User: The target is a DUF427 domain-containing protein from an unclassified Acinetobacter.

Target sequence: MYSKDYFIKTDERNTPVTIIRDGGIWGAACIHRVYINNKKVFALKPNERATVYLSPQEYEIKVDLAASSFCPYSQVEEMINLEPNSQHTYRIASTLSVNEALQLIKVN

Starting nanobody, numbered sequentially: EVKLVESGGGLVQPGGSLRLSCAASGSDRTIDYFGWYRQTPGKQRDLVADILKGGLAGYGDSVKGRFTISRDNTKNTVYLQMNSLKPEDTAVYYCYGFLGIFGEYWGQGTQVTVSS

Structure prediction before any mutation:
């Protein structure tokens, strides 16, 4: 079940966080699921993005690949701290490296 | 809201066939990815077969050559043709559907029992 509350901006949750999935090598079959504090919030196809609105506090952002016949499982986790009156953008990237690792790269 | 409804499960003799269906309702969008998963008590759900919007399909090793996944995008429906069934295929079969940021969905499951 995805938490949809984070997509609505409120007085308490007014800090925008944008997550962008790079095109990468894995294609649409390799579902990238995004979790905030262990709750599933959304998933992304290649070149998709989503913006959520959070309170200015610390969060764990996790991205994993859903199990499928088209890609291996992988995950990445990042602790982020949101300051008041800020905005944050991250990219989910993968490479053709030996590890095929997911990365969560801060853009700004 | 998207709902997935499985049908076609039941009791069948070894060597028999069943055809499972799963219809997605509540969305105008074609499901990007359908999957069939199965689960026996005490174990995690295992991938049986999956299929992309464009028709590219994949299979678990234990069902290759016996099972065929297909989809009808105009009906937003995925099918699993199960031939040459074995007692080891006995499980609850779950339909899974994925729409990117619009969510992921599981059906309630349909029991398949293969026994004499």
């Amino acid at each position: 079940m995805y938490s949809k509350d984070y997509f609505i901006k409120t007085d308490e949750r007014n800090t925008p966080v944008t997550i962008i999935r790079d095109g990468g090598i894995w294609g649409a079959a390799c579902i990238h699921r995004v979790y905030i504090n262990n709750k599933k919030v959304f998933a992304l196809k290649p070149n998709e993005r989503a913006t959520v609105y959070l309170s200015p506090q610390e969060y764990e952002i996790k991205v994993d690949l859903a199990a499928s016949s088209f890609c291996p499982y992988s995950q990445v986790e990042e602790m982020i701290n949101l300051e008041p009156n800020s905005q944050h953008t991250y990219r989910i990237a993968s490479t053709l490296s030996v590890n095929e690792a997911l990365q969560l790269i801060k853009v700004n | 809201e998207v709902k997935l409804v499985e049908s076609g499960g039941g009791l069948v003799q070894p060597g028999g066939s069943l055809r499972l269906s799963c219809a997605a309702s509540g969305s105008d969008r074609t499901i990007d990815y359908f999957g069939w998963y199965r689960q026996t008590p005490g174990k995690q759900r295992d991938l049986v077969a999956d299929i992309l919007k464009g028709g590219l399909a994949g299979y678990g090793d234990s069902v290759k050559g016996r099972f065929t996944i297909s989809r009808d995008n105009t009906k937003n429906t995925v099918y699993l043709q199960m031939n040459s069934l074995k007692p080891e295929d006995t499980a609850v079969y779950y339909c899974y559907g994925f729409l990117g940021i619009f969510g992921e969905y599981w059906g309630q499951g349909t029991q398949v029992t293969v026994s004499s």

Reply: Every structure and binding outcome here is computed rather than measured.

User: The first design mutates the binder's Y to F at position 59 in CDR2 and, in CDR3, Y to F at 96, F to L at 98 and E to Y at 104. How does it fare?

Reply: The starting nanobody, our baseline, has no reliable placement on the target, so the old residues have no known partners. The design is predicted to bind worse. Its placement is also uncertain, so contacts cannot explain why.

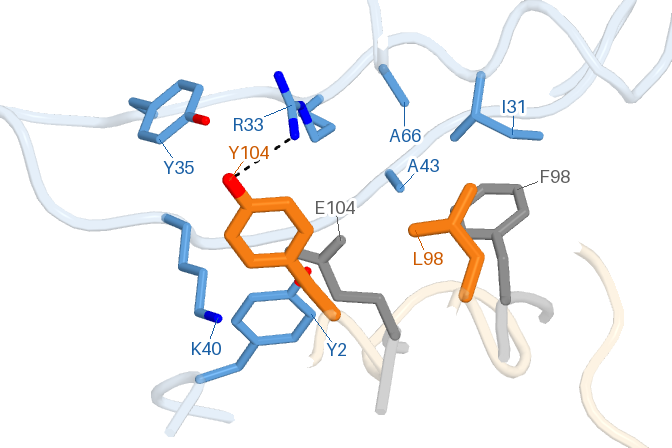
E to Y at 104 and F to L at 98 with target Y2, I31, R33 and K40; old side chains are gray, new ones orange and target residues blue. Here and below, any dashes link polar atoms that lie close in one sampled model; the text goes by what most predictions agree on, which may be fewer bonds.

User: What about D to Q at position 32 in CDR1, L to I at 56 and Y to S at 59 in CDR2, and I to M at 101 in CDR3?

Reply: The original residues have no dependable contacts to compare. Computed binding goes down, and with no settled pose, no single mutation can be blamed.

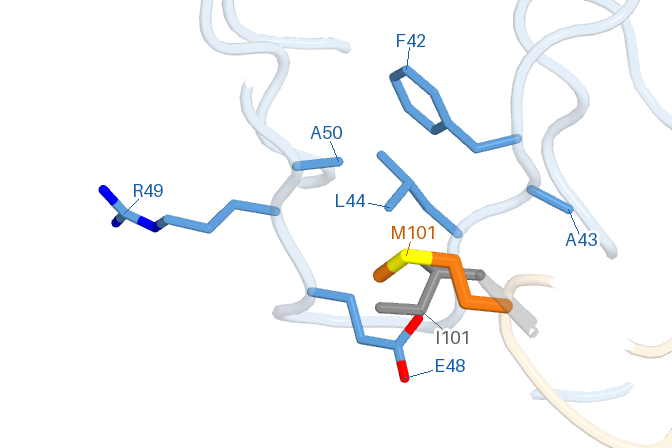
I to M at 101 with target F42, A43, L44 and E48.

User: And G to R at position 58 alone?

Reply: This CDR2 glycine has no established partner. The mutation is predicted to impair binding. Arginine adds bulk and charge and restricts the backbone, but the pose is too uncertain to show whether any of that matters.

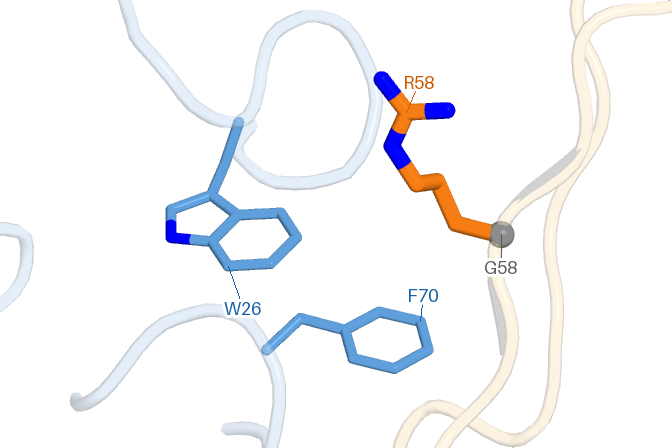
G to R at 58, overlaid, with target W26 and F70.

User: Suppose G to R at 58 comes with Y to K at 33 in CDR1, Y to F at 59 and F to Y at 98?

Reply: None of the old side chains can be placed against the target. The combination scores below the baseline and offers no trustworthy interface to interpret.

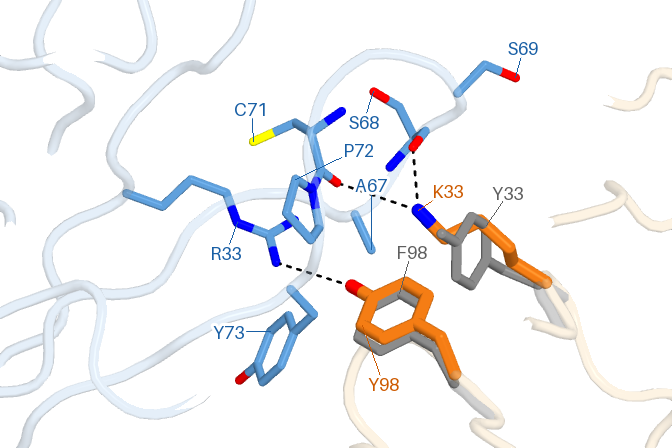
F to Y at 98 and Y to K at 33, overlaid, with target R33, S68, S69 and Y73.

User: How about Y to M at position 33, D to G at 50 and L to Y at 52 in CDR2, and E to P at 104?

Reply: What these residues touch in the baseline is unknown. The design is predicted to bind worse, for reasons its unresolved pose does not reveal.

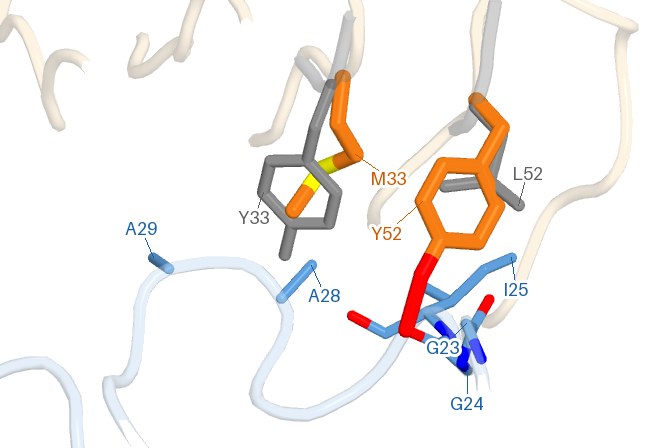
L to Y at 52 and Y to M at 33, overlaid, with target I25, A28 and A29.

User: What does G to I at position 100 do?

Reply: This CDR3 glycine has no defined contact. Computed binding drops. A branched side chain might hinder a bend in the loop, but that is a guess without a reliable pose.

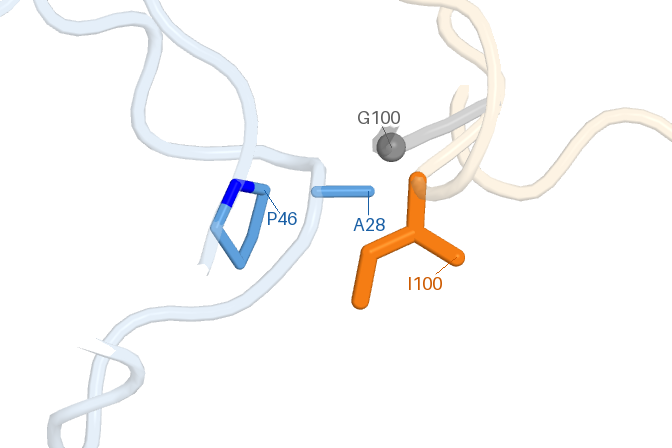
G to I at 100, overlaid, with target A28 and P46.

User: And F to W at position 102, in the same loop?

Reply: The phenylalanine has no known partner. The mutation is predicted to improve binding, and this design becomes the baseline. The nanobody now has a credible pose, although W102 only grazes the target's Y2, too little contact to explain the gain.

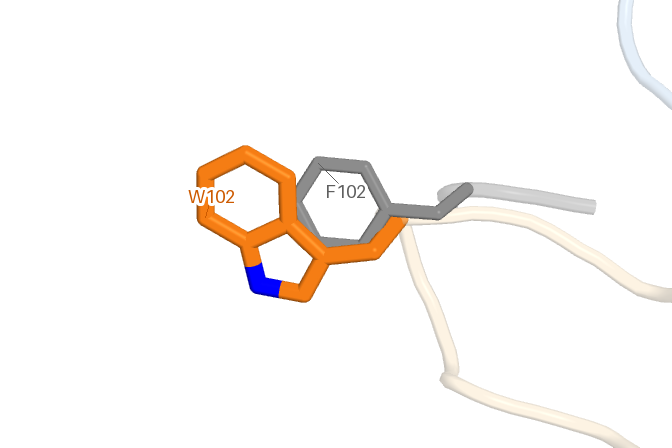
F to W at 102, with no target residue near enough to be drawn.

User: What happens with I to F at position 101?

Reply: The binder's I101 rests against target F42 and E48, and its backbone hydrogen-bonds to E48 and to the backbone of A43. The design scores above the baseline and replaces it.

F101 keeps the A43 bond, gives up E48, and lies against target F7, F42, L44 and A50. The larger ring probably fills this hydrophobic patch better, and the binder's W102 now reaches K4 and F7. The gain comes despite binder R29 approaching the like-charged K45, D32 losing its packing against K45, and G100 and E104 losing backbone hydrogen bonds to target Y2 and M1, respectively.

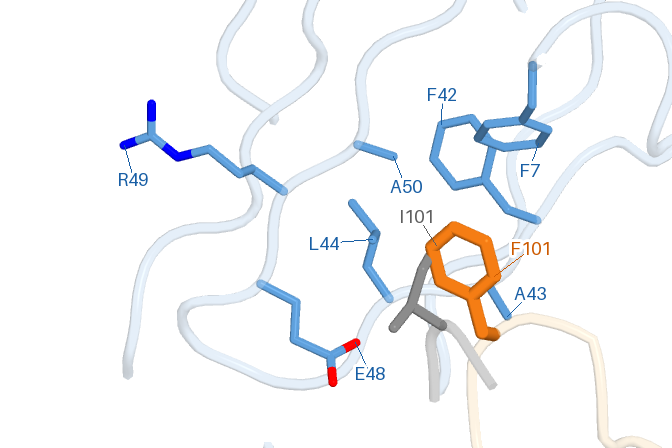
I to F at 101 with target F7, F42, A43, L44, E48 and A50.

User: What about L to F at position 56, Y to R at 59, L to I at 99 in CDR3 and E to H at 104?

Reply: In the baseline, L56 leans on target F70, Y59 and L99 brush S69 and K45 respectively, and E104 forms salt bridges with R33 and K40. Computed binding falls sharply, and the pose is no longer reliable. Removing the negative charge at 104 is a plausible cause, though the other mutations may contribute.

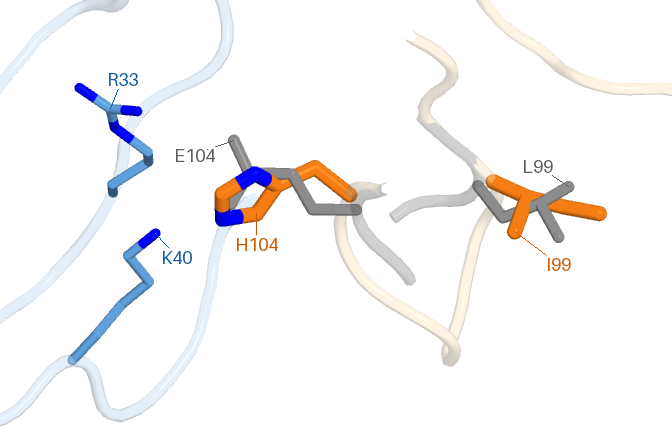
E to H at 104 and L to I at 99, overlaid, with target R33 and K40.

User: How does D to N at position 50 fare by itself?

Reply: The binder's D50 hydrogen-bonds to both the side chain and backbone of target S69, and sits against S69 and F70. The mutant is predicted to bind far worse, with no dependable placement. Asparagine is about the same size, but swaps an acceptor oxygen for a donor group and loses the charge. The S69 site therefore seems to need the carboxylate.

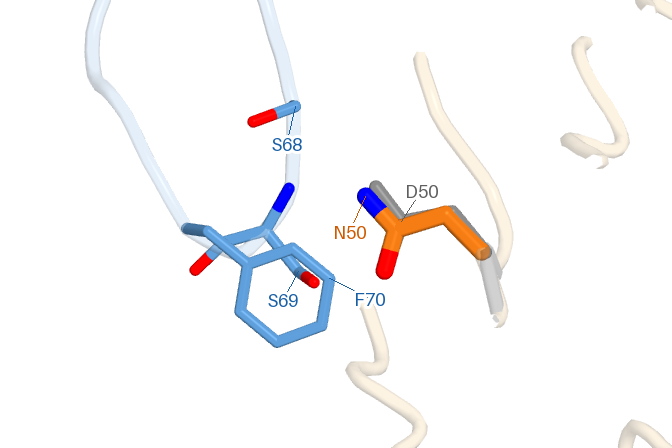
D to N at 50, overlaid, with target S68, S69 and F70.

User: And L to N at position 52 with F to W at 98?

Reply: L52 touches target A29 and F70, while F98 touches I31 and A43. Together the mutations are predicted to improve binding, and both enter the baseline.

N52 retains only F70, whereas W98 keeps the old partners and adds L44 and K45. The broader ring may outweigh what is lost, including binder L47's contact with S69 and E104's salt bridge to R33, but neither mutation is tested alone.

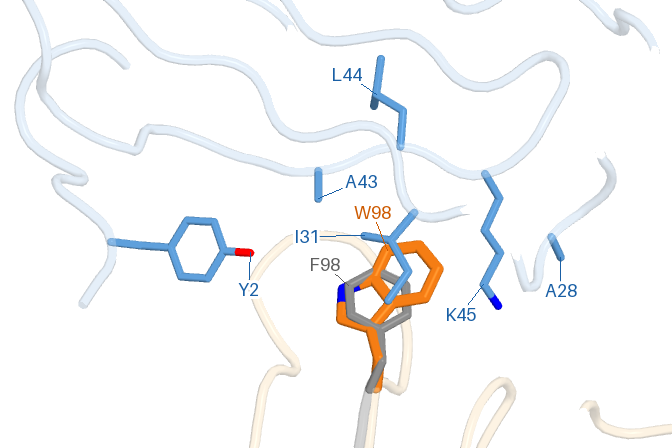
F to W at 98 with target I31, A43, L44 and K45.

User: What comes of D to T at position 32?

Reply: The binder's D32 forms a salt bridge with target K45. The mutant scores far below the baseline, and its pose becomes uncertain. Neutral threonine cannot replace that charge pairing, which probably helps anchor CDR1.

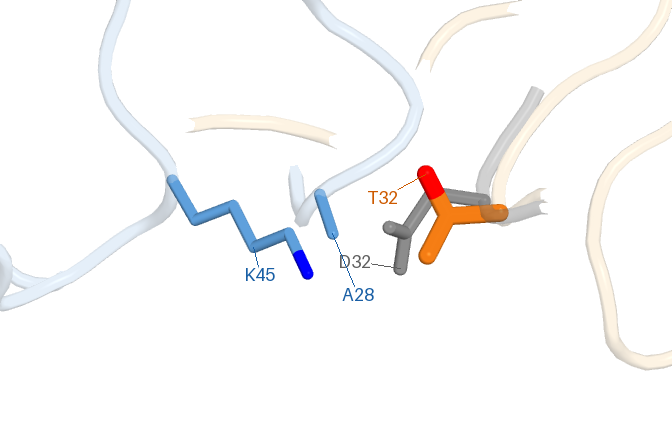
D to T at 32, overlaid, with target A28 and K45.

User: Consider L to M at position 56, Y to T at 96, L to D at 99 and F to V at 101.

Reply: L56 contacts target F70, Y96 contacts I31, and L99 skims K45. F101 covers the patch of F7, F42, L44 and A50 and bonds to the A43 backbone. The set is predicted to impair binding severely, leaving no convincing pose. Replacing two aromatic rings with small side chains likely removes important packing, though the individual effects cannot be separated.

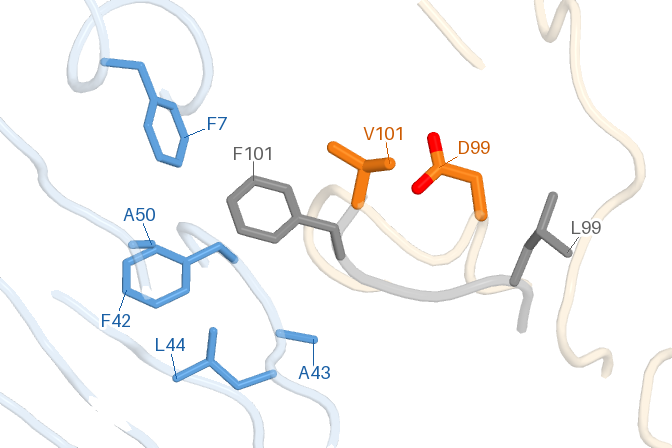
F to V at 101 and L to D at 99 with target F7, F42, A43, L44 and A50.

User: What about F to Y at position 34 in CDR1, K to E at 53 in CDR2, L to R at 56 and L to N at 99?

Reply: F34 and K53 make no consistent target contact, L56 lies against F70, and L99 only brushes K45. Computed binding goes up, so all four mutations carry forward.

The new residues have much the same contacts as the old, with R56 still against F70. Elsewhere, binder D32 gains target A28, while Y33 loses I31 and L47 loses S68. These shifts neither explain the improvement nor single out a mutation.

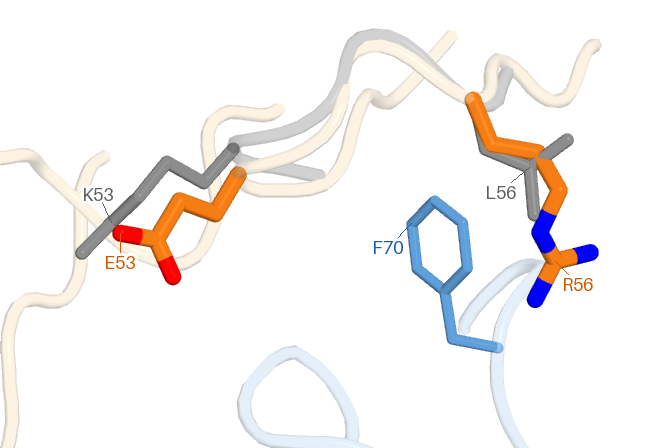
L to R at 56 and K to E at 53 with target F70.

User: And R to F at position 56 with E to Q at 104?

Reply: R56 rests on target F70, while E104 touches and hydrogen-bonds to Y2 and forms a salt bridge with K40. The pair is predicted to bind much worse, and the placement becomes doubtful. Glutamine has a similar shape to glutamate but no charge to pair with K40. That may be the cause, although F56 could also contribute.

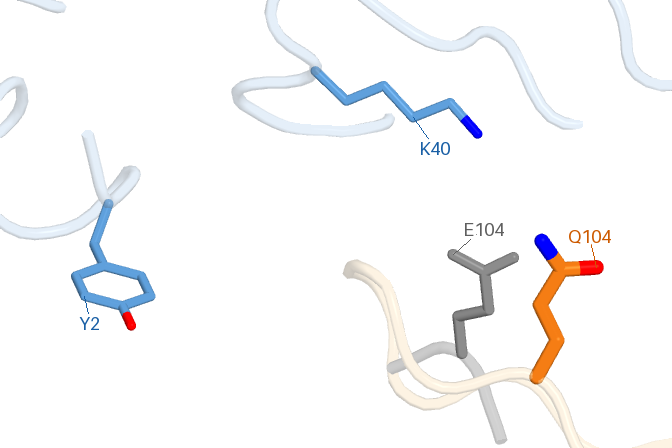
E to Q at 104 with target Y2 and K40.

User: What does E to V at position 104 do alone?

Reply: The baseline's E104 has those same links to target Y2 and K40. Computed binding drops steeply, and no reliable pose remains. Valine can supply neither the side-chain hydrogen bond nor the salt bridge. This suggests that the glutamate itself matters, consistent with the designs carrying H or Q here.

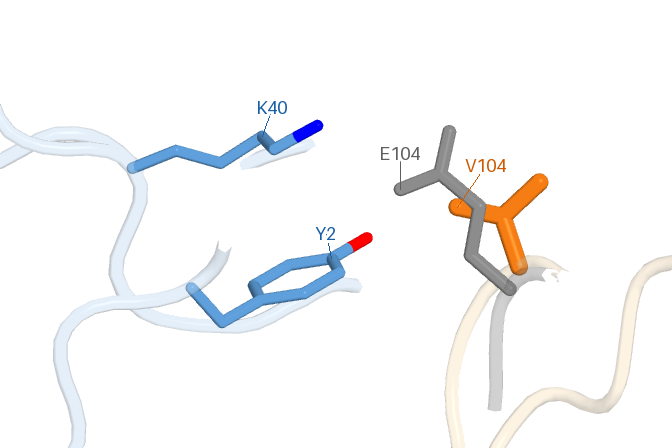
E to V at 104, overlaid, with target Y2 and K40.

User: Which design is best overall, and what does this target want from a binder?

Reply: The best carries Y34, N52, E53, R56, W98, N99, F101 and W102. It is predicted to bind far better than the start, with a confidently modelled interface.

Its sequence is: EVKLVESGGGLVQPGGSLRLSCAASGSDRTIDYYGWYRQTPGKQRDLVADINEGGRAGYGDSVKGRFTISRDNTKNTVYLQMNSLKPEDTAVYYCYGWNGFWGEYWGQGTQVTVSS

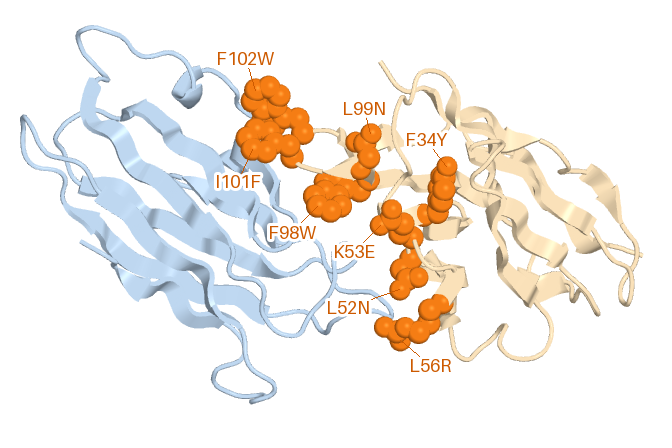
The whole final complex, with the target pale blue, the binder pale orange and side chains that differ from the start as orange spheres.

The predictions favor large aromatic side chains in CDR3. F101 covers target F7, F42, L44 and A50, with a backbone bond to A43. W102 lies against Y2, K4, F7 and F42 and hydrogen-bonds to the V41 backbone. Each improves computed binding as a single mutation. With less direct support, W98 suits I31, A43, L44 and K45, with Y96 also on I31.

They also favor three acidic binder residues: D32 for target K45, D50 for S69, and E104 for K40 and Y2. Binder Y33, N52 and R56 gather around target F70, and position 56 accommodates either leucine or arginine.

The main thing to avoid is neutralizing those acids, even with a change as conservative as D to N. Shrinking the aromatics at 96 and 101 or putting phenylalanine at 56 also looks unfavorable in the predictions, though that evidence comes only from combined mutations.